# Reading a minibinder's interface with a DUF86 protein

The binder covers a mostly helical surface of its target, a DUF86 domain-containing protein, where a patch of nonpolar side chains is bordered by charged and polar ones. This 78-residue minibinder meets it with its first two helices and the loop between them.

Target sequence: MLPHETKKYFFDIAEACDLIAQFTAGKTFADYQNDPLLRSAVERQFEIAGEALCQAIRRDANVAELISNSSRIISFRNRLIHGYSTISDNVVWGVVETNLPQLTREVKALLEK

Starting binder sequence: SWEEVQKKGRKVVFALLEQDENAPFDLAEELLEILDDQSLSNDEVRRRLLEAVKGLSPESQRKFAEGISEFLRARAAA

The predicted pose of the binder on its target:
Amino acid sequence: MLPHETKKYFFDIAEACDLIAQFTAGKTFADYQNDPLLRSAVERQFEIAGEALCQAIRRDANVAELISNSSRIISFRNRLIHGYSTISDNVVWGVVETNLPQLTREVKALLEK
Amino acid sequence: SWEEVQKKGRKVVFALLEQDENAPFDLAEELLEILDDQSLSNDEVRRRLLEAVKGLSPESQRKFAEGISEFLRARAAA
């Protein structure tokens, strides 16, 4: 059973993940590379998800063990917010392909308990 | 297709990140840049990739080298 405050953060993560999945549905990496609006939208939603995870962990350190790759997800968010260096489109798309499905599944499963 | 080669490259790199908690995103950036450089021969790609991961454990280097071999076969076929 998740605490009420932790559930609020997990809802925020799930919503952001769902939006990224919606934005990227049917898209290829080439589509992503050639669409700055899509890139901005995806990056913003990853920032939101990463911040919500940070806050959840700050409030309850056990959350870090409930979410696979939590430290890497936070590291990714930190790169996104440091705005002066271009994050590689290839890295972001790799996160979409690999980490996003896992994060989505884990957060939604925890919310259903 | 080149897009399929790029996808296989991302899979190899992100498998390394999953396997080795100490592998940072800066390394993933470097590896993907090398993989994406169509001006490099497969031999040069292999050499640069293996040099880039020398700071990781021997087990991580070995598993990455195996994944690179499969990737390079796909790269040669494209």

Every structure and binding outcome here comes from computation, not experiment. Each candidate is made from, and compared with, the best design so far, called the parent. Target residues are always marked as such, and all others belong to the binder.

## The two contact helices

What does Leu17Met+Ala74Val do to the starting design? It brings a predicted gain, and this candidate becomes the parent. Met17, in helix 1, lies against target Arg72 and hydrogen-bonds to it through the backbone, just as leucine does. Position 74, in helix 4, has no lasting target contact as alanine or valine. The contacts neither explain the gain nor show which substitution supplies it.

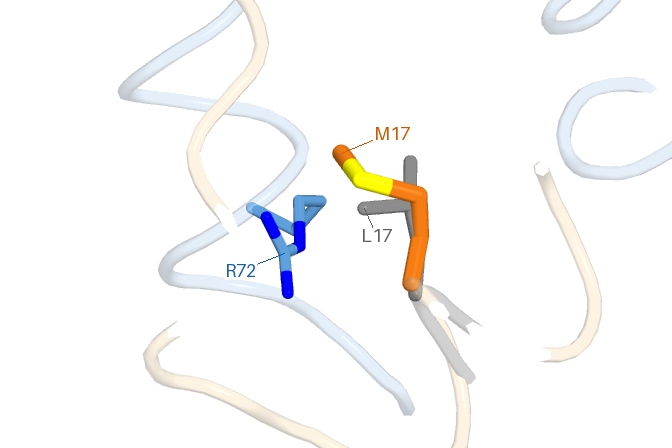
Leu17Met beside target Arg72, with the old side chain in gray, the new one in orange and the target in blue. Each close-up shows one of several predicted models, with close polar atoms joined by dashes; the discussion ignores those that don't recur across predictions.

How does helix 2 take Glu29Tyr+Leu32His? Predicted binding is greatly reduced. Tyr29 still touches target Arg79, Ser88 and Val91, but lacks glutamate's salt bridge to target Arg79 and its hydrogen bond to the backbone of target Ser88. His32 stays against target Asn90 and Val91, though it is more polar than leucine. Either substitution could be responsible.

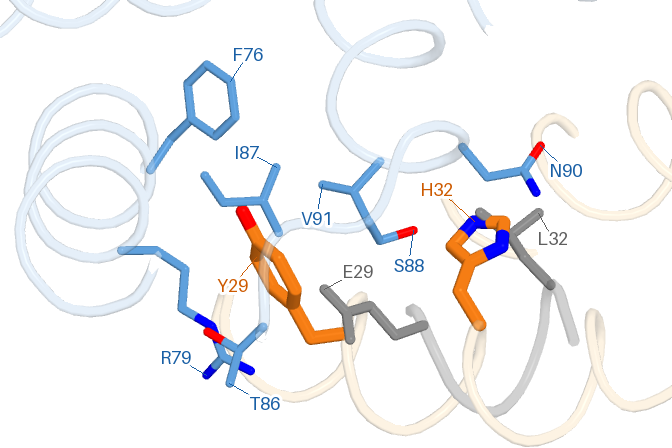
Glu29Tyr+Leu32His among target Arg79, Ser88, Asn90 and Val91.

What happens with Asp26Tyr, in the same helix? Predicted binding is about unchanged, so the parent stays. Aspartate forms a salt bridge with target Arg79, whereas tyrosine finds no stable partner on the target. That charge pair appears to contribute little.

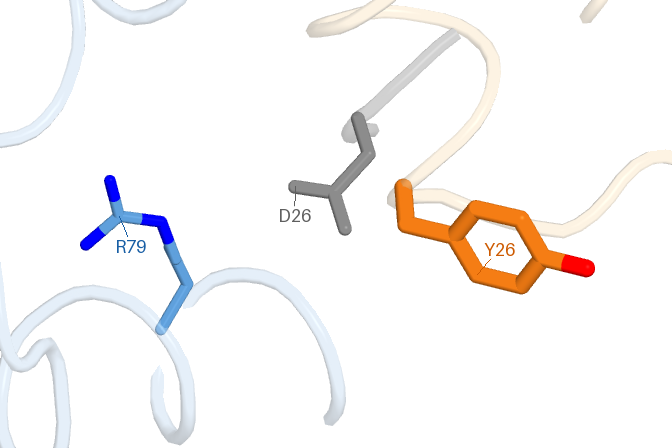
Asp26Tyr near target Arg79.

## The loop and its flanking helices

How does Ala23Gln+Leu32His fare? The result is a large predicted loss. In the loop, Gln23 gives up alanine's backbone hydrogen bond to target Arg72. His32 keeps target Asn90 as a neighbor but loses target Val91, as do Phe14 and Glu29. Leu32His recurs from an earlier large loss, which casts suspicion on it without isolating it.

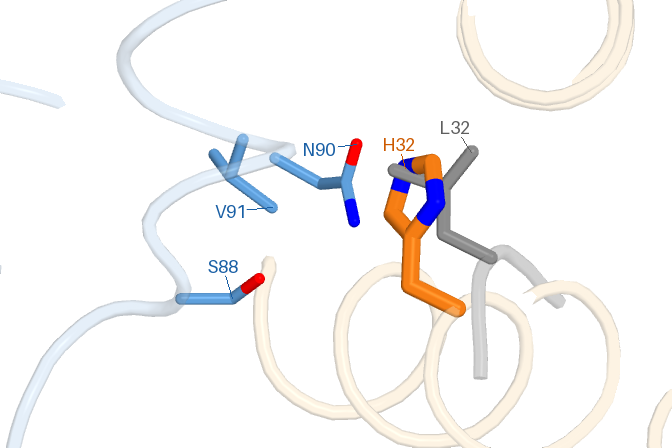
Leu32His with target Ser88, Asn90 and Val91.

And what of Ala23Lys alone? It leaves predicted binding much as it is. Lys23 only grazes target Arg72 and loses the backbone hydrogen bond, while Glu21 gains hydrogen bonds to target Ser71 and the backbone of target Asn69. The loop may be able to trade one polar contact for another.

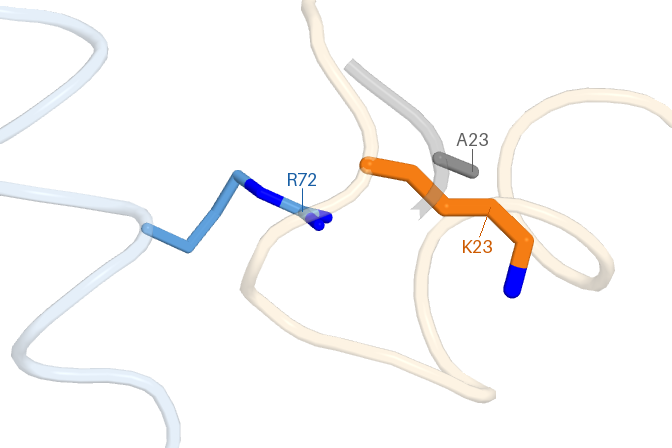
Ala23Lys next to target Arg72.

Does Glu29Trp make a difference? There is no clear predicted gain or loss. Glutamate's salt bridge and hydrogen bond disappear, and the broad ring rests against target Phe76, Arg79, Ile87, Ser88 and Val91. Either this packing compensates, or the polar bonds are worth little to begin with.

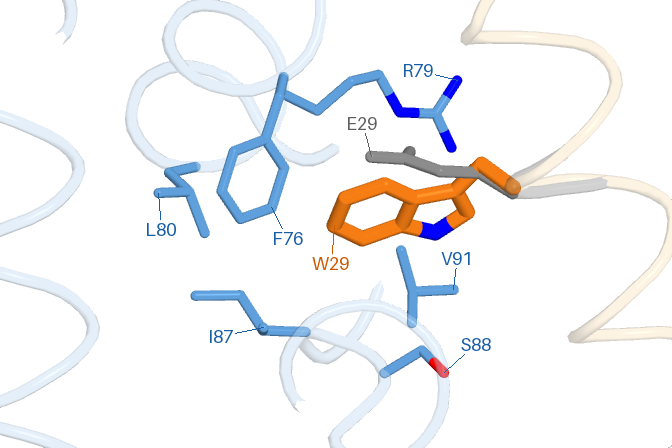
Glu29Trp among target Phe76, Arg79, Ile87, Ser88 and Val91, with the old binder laid onto the new pose.

What follows from Met17Gly, near the end of helix 1? Predicted binding is reduced. Glycine has no side chain to lay against target Arg72, and the backbone hydrogen bonds from positions 17 and 20 to that arginine vanish. Its flexibility may also loosen the helix where it leads into the loop.

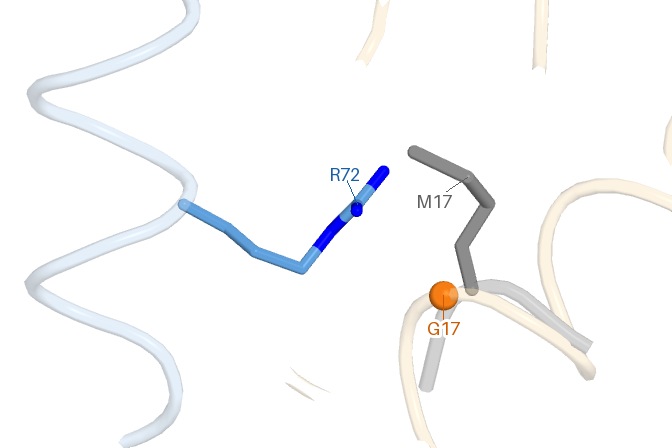
Met17Gly beside target Arg72.

Where does Glu21Gln+Leu32Gln lead? It leads to a large predicted loss. Gln21 gains a backbone hydrogen bond to target Arg72, and Gln32 still meets target Asn90 and Val91, so the contacts alone offer no explanation. A plausible inference is that a polar amide is a poor replacement for leucine against a nonpolar valine. This fits the histidine candidates too, although each has a second substitution.

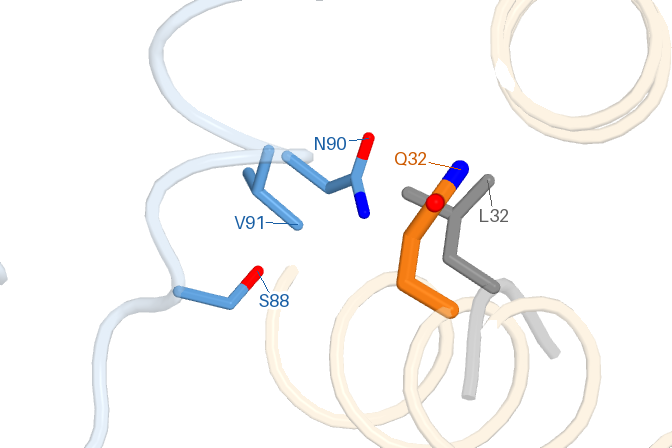
Leu32Gln with target Ser88, Asn90 and Val91.

Does the longer acid of Asp26Glu matter? Predicted binding is essentially unchanged. Glutamate preserves the salt bridge to target Arg79, so either length can reach, with no evident advantage to the longer one.

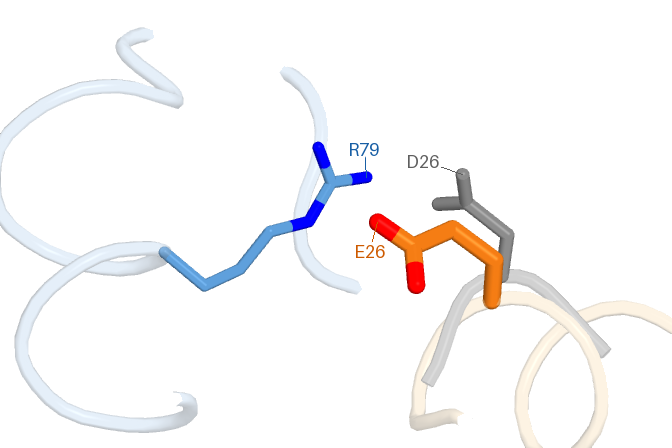
Asp26Glu facing target Arg79.

What is the effect of Phe25Ala+Asp26Gly? Predicted binding is sharply reduced. Phe25 nestles among target Arg72, Phe76, Arg79, Val91 and Val95, while alanine merely skims target Ser75 and Arg79. Gly26 drops the salt bridge, and Met17 no longer rests against target Arg72. Since Asp26Tyr loses the same bridge at no clear cost, the missing ring is the likelier cause, though glycine may also weaken the helix.

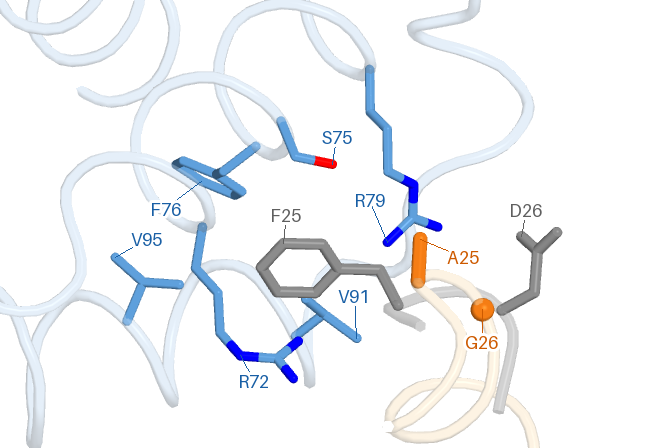
Phe25Ala+Asp26Gly among target Arg72, Ser75, Phe76, Arg79, Val91 and Val95.

## The basic residues of helix 1

How does Lys7Arg compare with the parent? The two are about level in predicted binding. Both side chains are positive and make only glancing contact with target Glu97. Elsewhere, Glu29 loses its hydrogen bond to the backbone of target Ser88, with no apparent penalty.

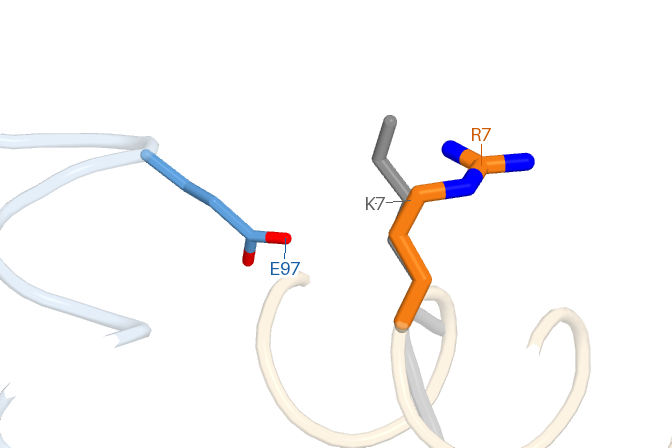
Lys7Arg near target Glu97.

What about Arg10Tyr, one turn along? The predicted loss is large. Arg10 lies along target Phe29 and Trp93, hydrogen-bonds to target Asn90 and forms a salt bridge with target Glu97. The tyrosine candidate cannot be placed reliably on the target, so its contacts are unknown. A rigid, neutral ring probably cannot replace arginine's combination of reach, charge and hydrogen bonding.

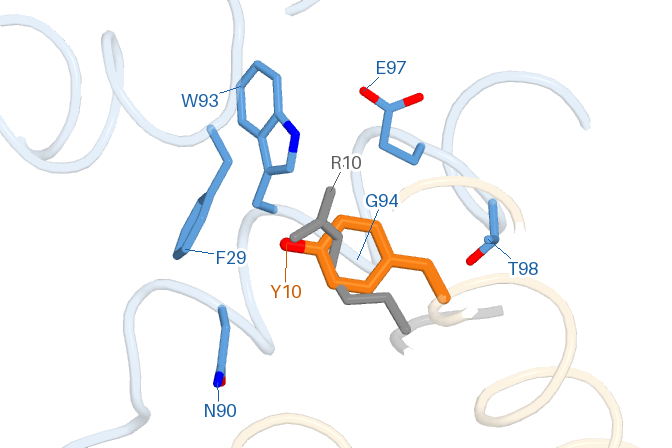
Arg10Tyr with target Phe29, Asn90, Trp93 and Glu97.

## Helix 2 and the turn into it

What comes of Glu29Ala? Predicted binding is improved, and the substitution is carried forward. Alanine gives up the salt bridge to target Arg79 and the hydrogen bond to target Ser88, keeping only faint contact with target Ser88 and Val91. Those losses do not explain a gain. Perhaps glutamate's bonds scarcely repay the cost of stripping water from its charge, while alanine favors the helix, a reading that also allows for the neutral tryptophan result.

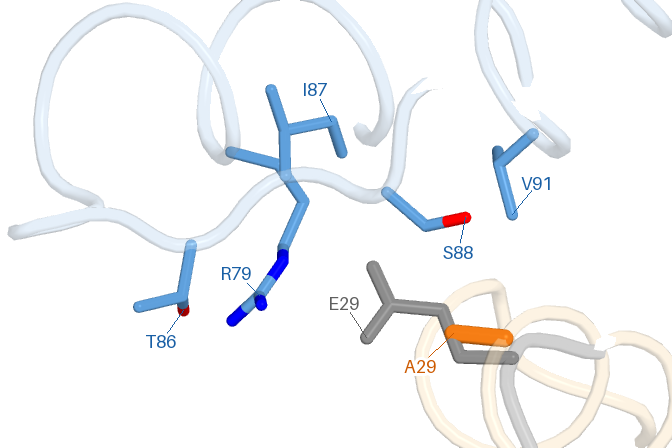
Glu29Ala beside target Arg79, Ile87, Ser88 and Val91.

How does the loop respond to Pro24Asp? There is a predicted gain, making this candidate the parent. Proline and aspartate both just brush target Arg72, so no new contact accounts for it. A negative charge near the target's arginines might help, as might a less constrained backbone.

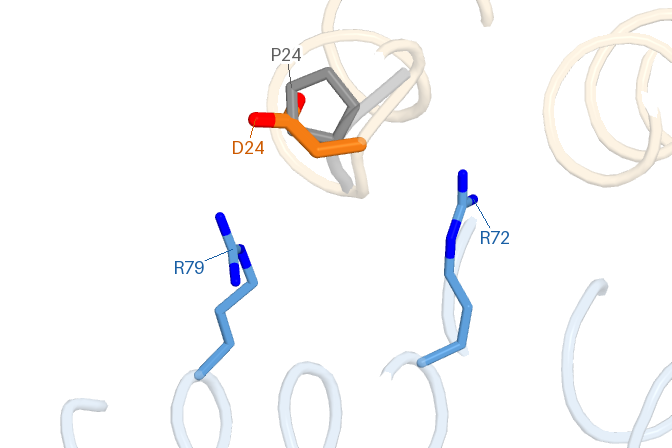
Pro24Asp near target Arg72 and Arg79.

## Along helix 1 and the loop

What does Glu3Tyr+Ala23Gln do to this parent? It produces a predicted loss. Tyr3 retains little of glutamate's contact with target Thr28. Gln23 hydrogen-bonds to target Arg72 and touches target Ser75, but Glu18 loses its hydrogen bond to target Asn69, Asp20 its backbone bond to target Arg72, and Phe25 its contact with target Val95. The binder may sit differently, though neither substitution can be singled out.

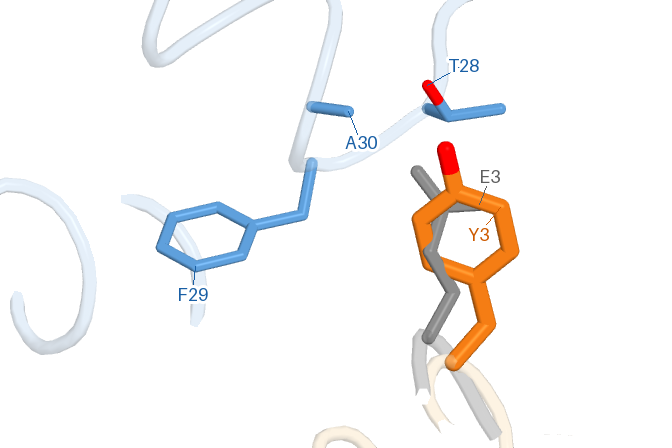
Glu3Tyr with target Thr28, Phe29 and Ala30.

How does Phe14Val turn out? Predicted binding is reduced. Phenylalanine spans target Gly94, Val95 and Thr98, but the shorter valine misses target Val95, and Phe25 loses touch with it too. New hydrogen bonds elsewhere, including Glu18 to target Asn99, do not make up the difference. A large ring probably suits the room left by the target's glycine.

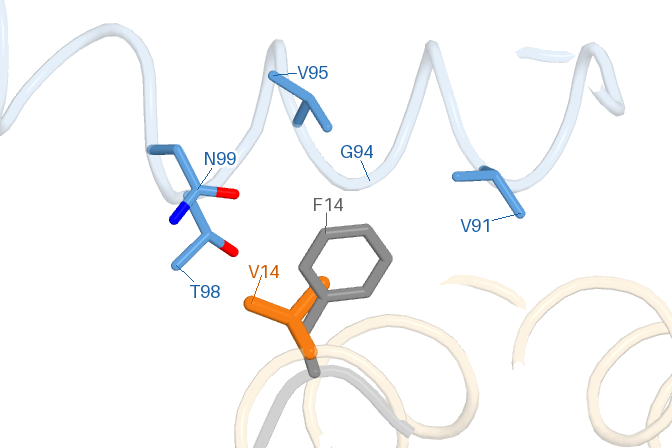
Phe14Val over target Gly94, Val95 and Thr98.

Does Ala23Val+Glu51Ala shift the balance? Predicted binding stays about the same, and the pair is not kept. Val23 retains the hydrogen bond to target Arg72, which uses the backbone and so needs no polar side chain. Position 51, in helix 3, has no persistent target contact before or after.

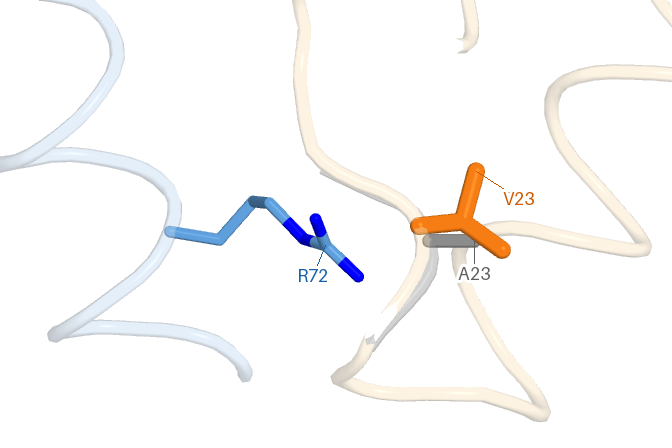
Ala23Val next to target Arg72.

What does Lys7Arg do now that the parent carries Ala29 and Asp24? Again, predicted binding is effectively unchanged. Lysine here leans against target Glu97 and arginine hardly reaches it, suggesting that this contact matters little.

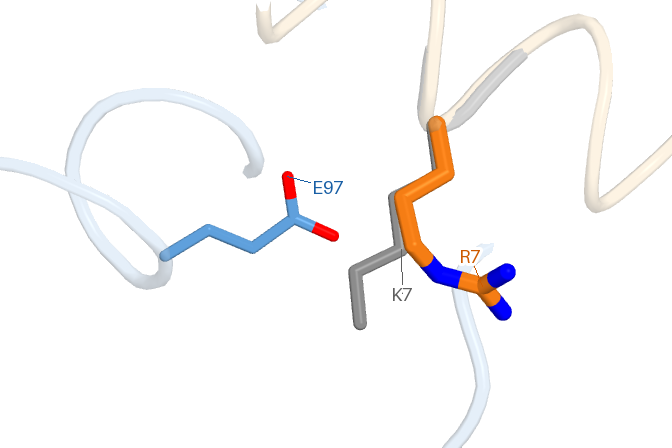
Lys7Arg beside target Glu97.

## The interface as a whole

The best design overall carries Leu17Met+Pro24Asp+Glu29Ala+Ala74Val. It shows a large predicted gain over the start, and its interface is modelled with confidence.

Final binder sequence: SWEEVQKKGRKVVFALMEQDENADFDLAAELLEILDDQSLSNDEVRRRLLEAVKGLSPESQRKFAEGISEFLRVRAAA

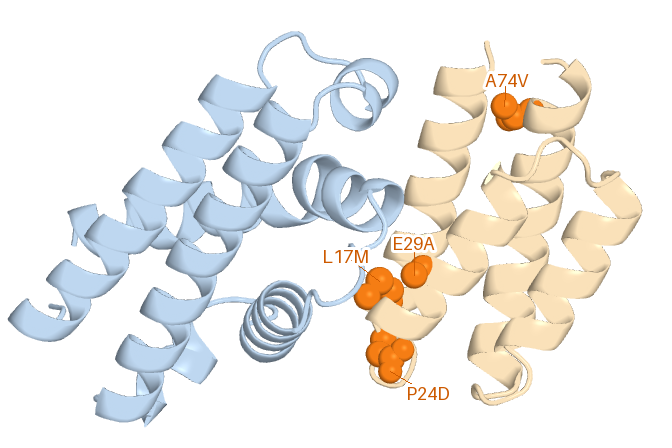
The final complex, with the target in pale blue, the binder in pale orange and the side chains that differ from the start as orange spheres.

The predictions favor a nonpolar center over target Val91 and Val95, made of large rings at Phe14 and Phe25 and a hydrophobic side chain at Leu32. The evidence is direct for position 14, but rests on paired substitutions for 25 and 32. Beside this center they favor Arg10, whose long, positive side chain serves target Phe29, Asn90, Trp93 and Glu97 together. Around target Arg72 they favor a substantial side chain such as Met17 and a loop that offers backbone hydrogen bonds, with aspartate preferred to proline at 24.

Salt bridges to target Arg79 appear optional: position 26 tolerates tyrosine, and alanine does best of the residues tried at 29. Position 7 accepts lysine or arginine, and 23 accepts lysine or valine, while glutamine there appears only in pairs with predicted losses. The changes to avoid, on these predictions, are tyrosine at 10, glycine at 17, small side chains at 14 or 25, and polar ones at 32.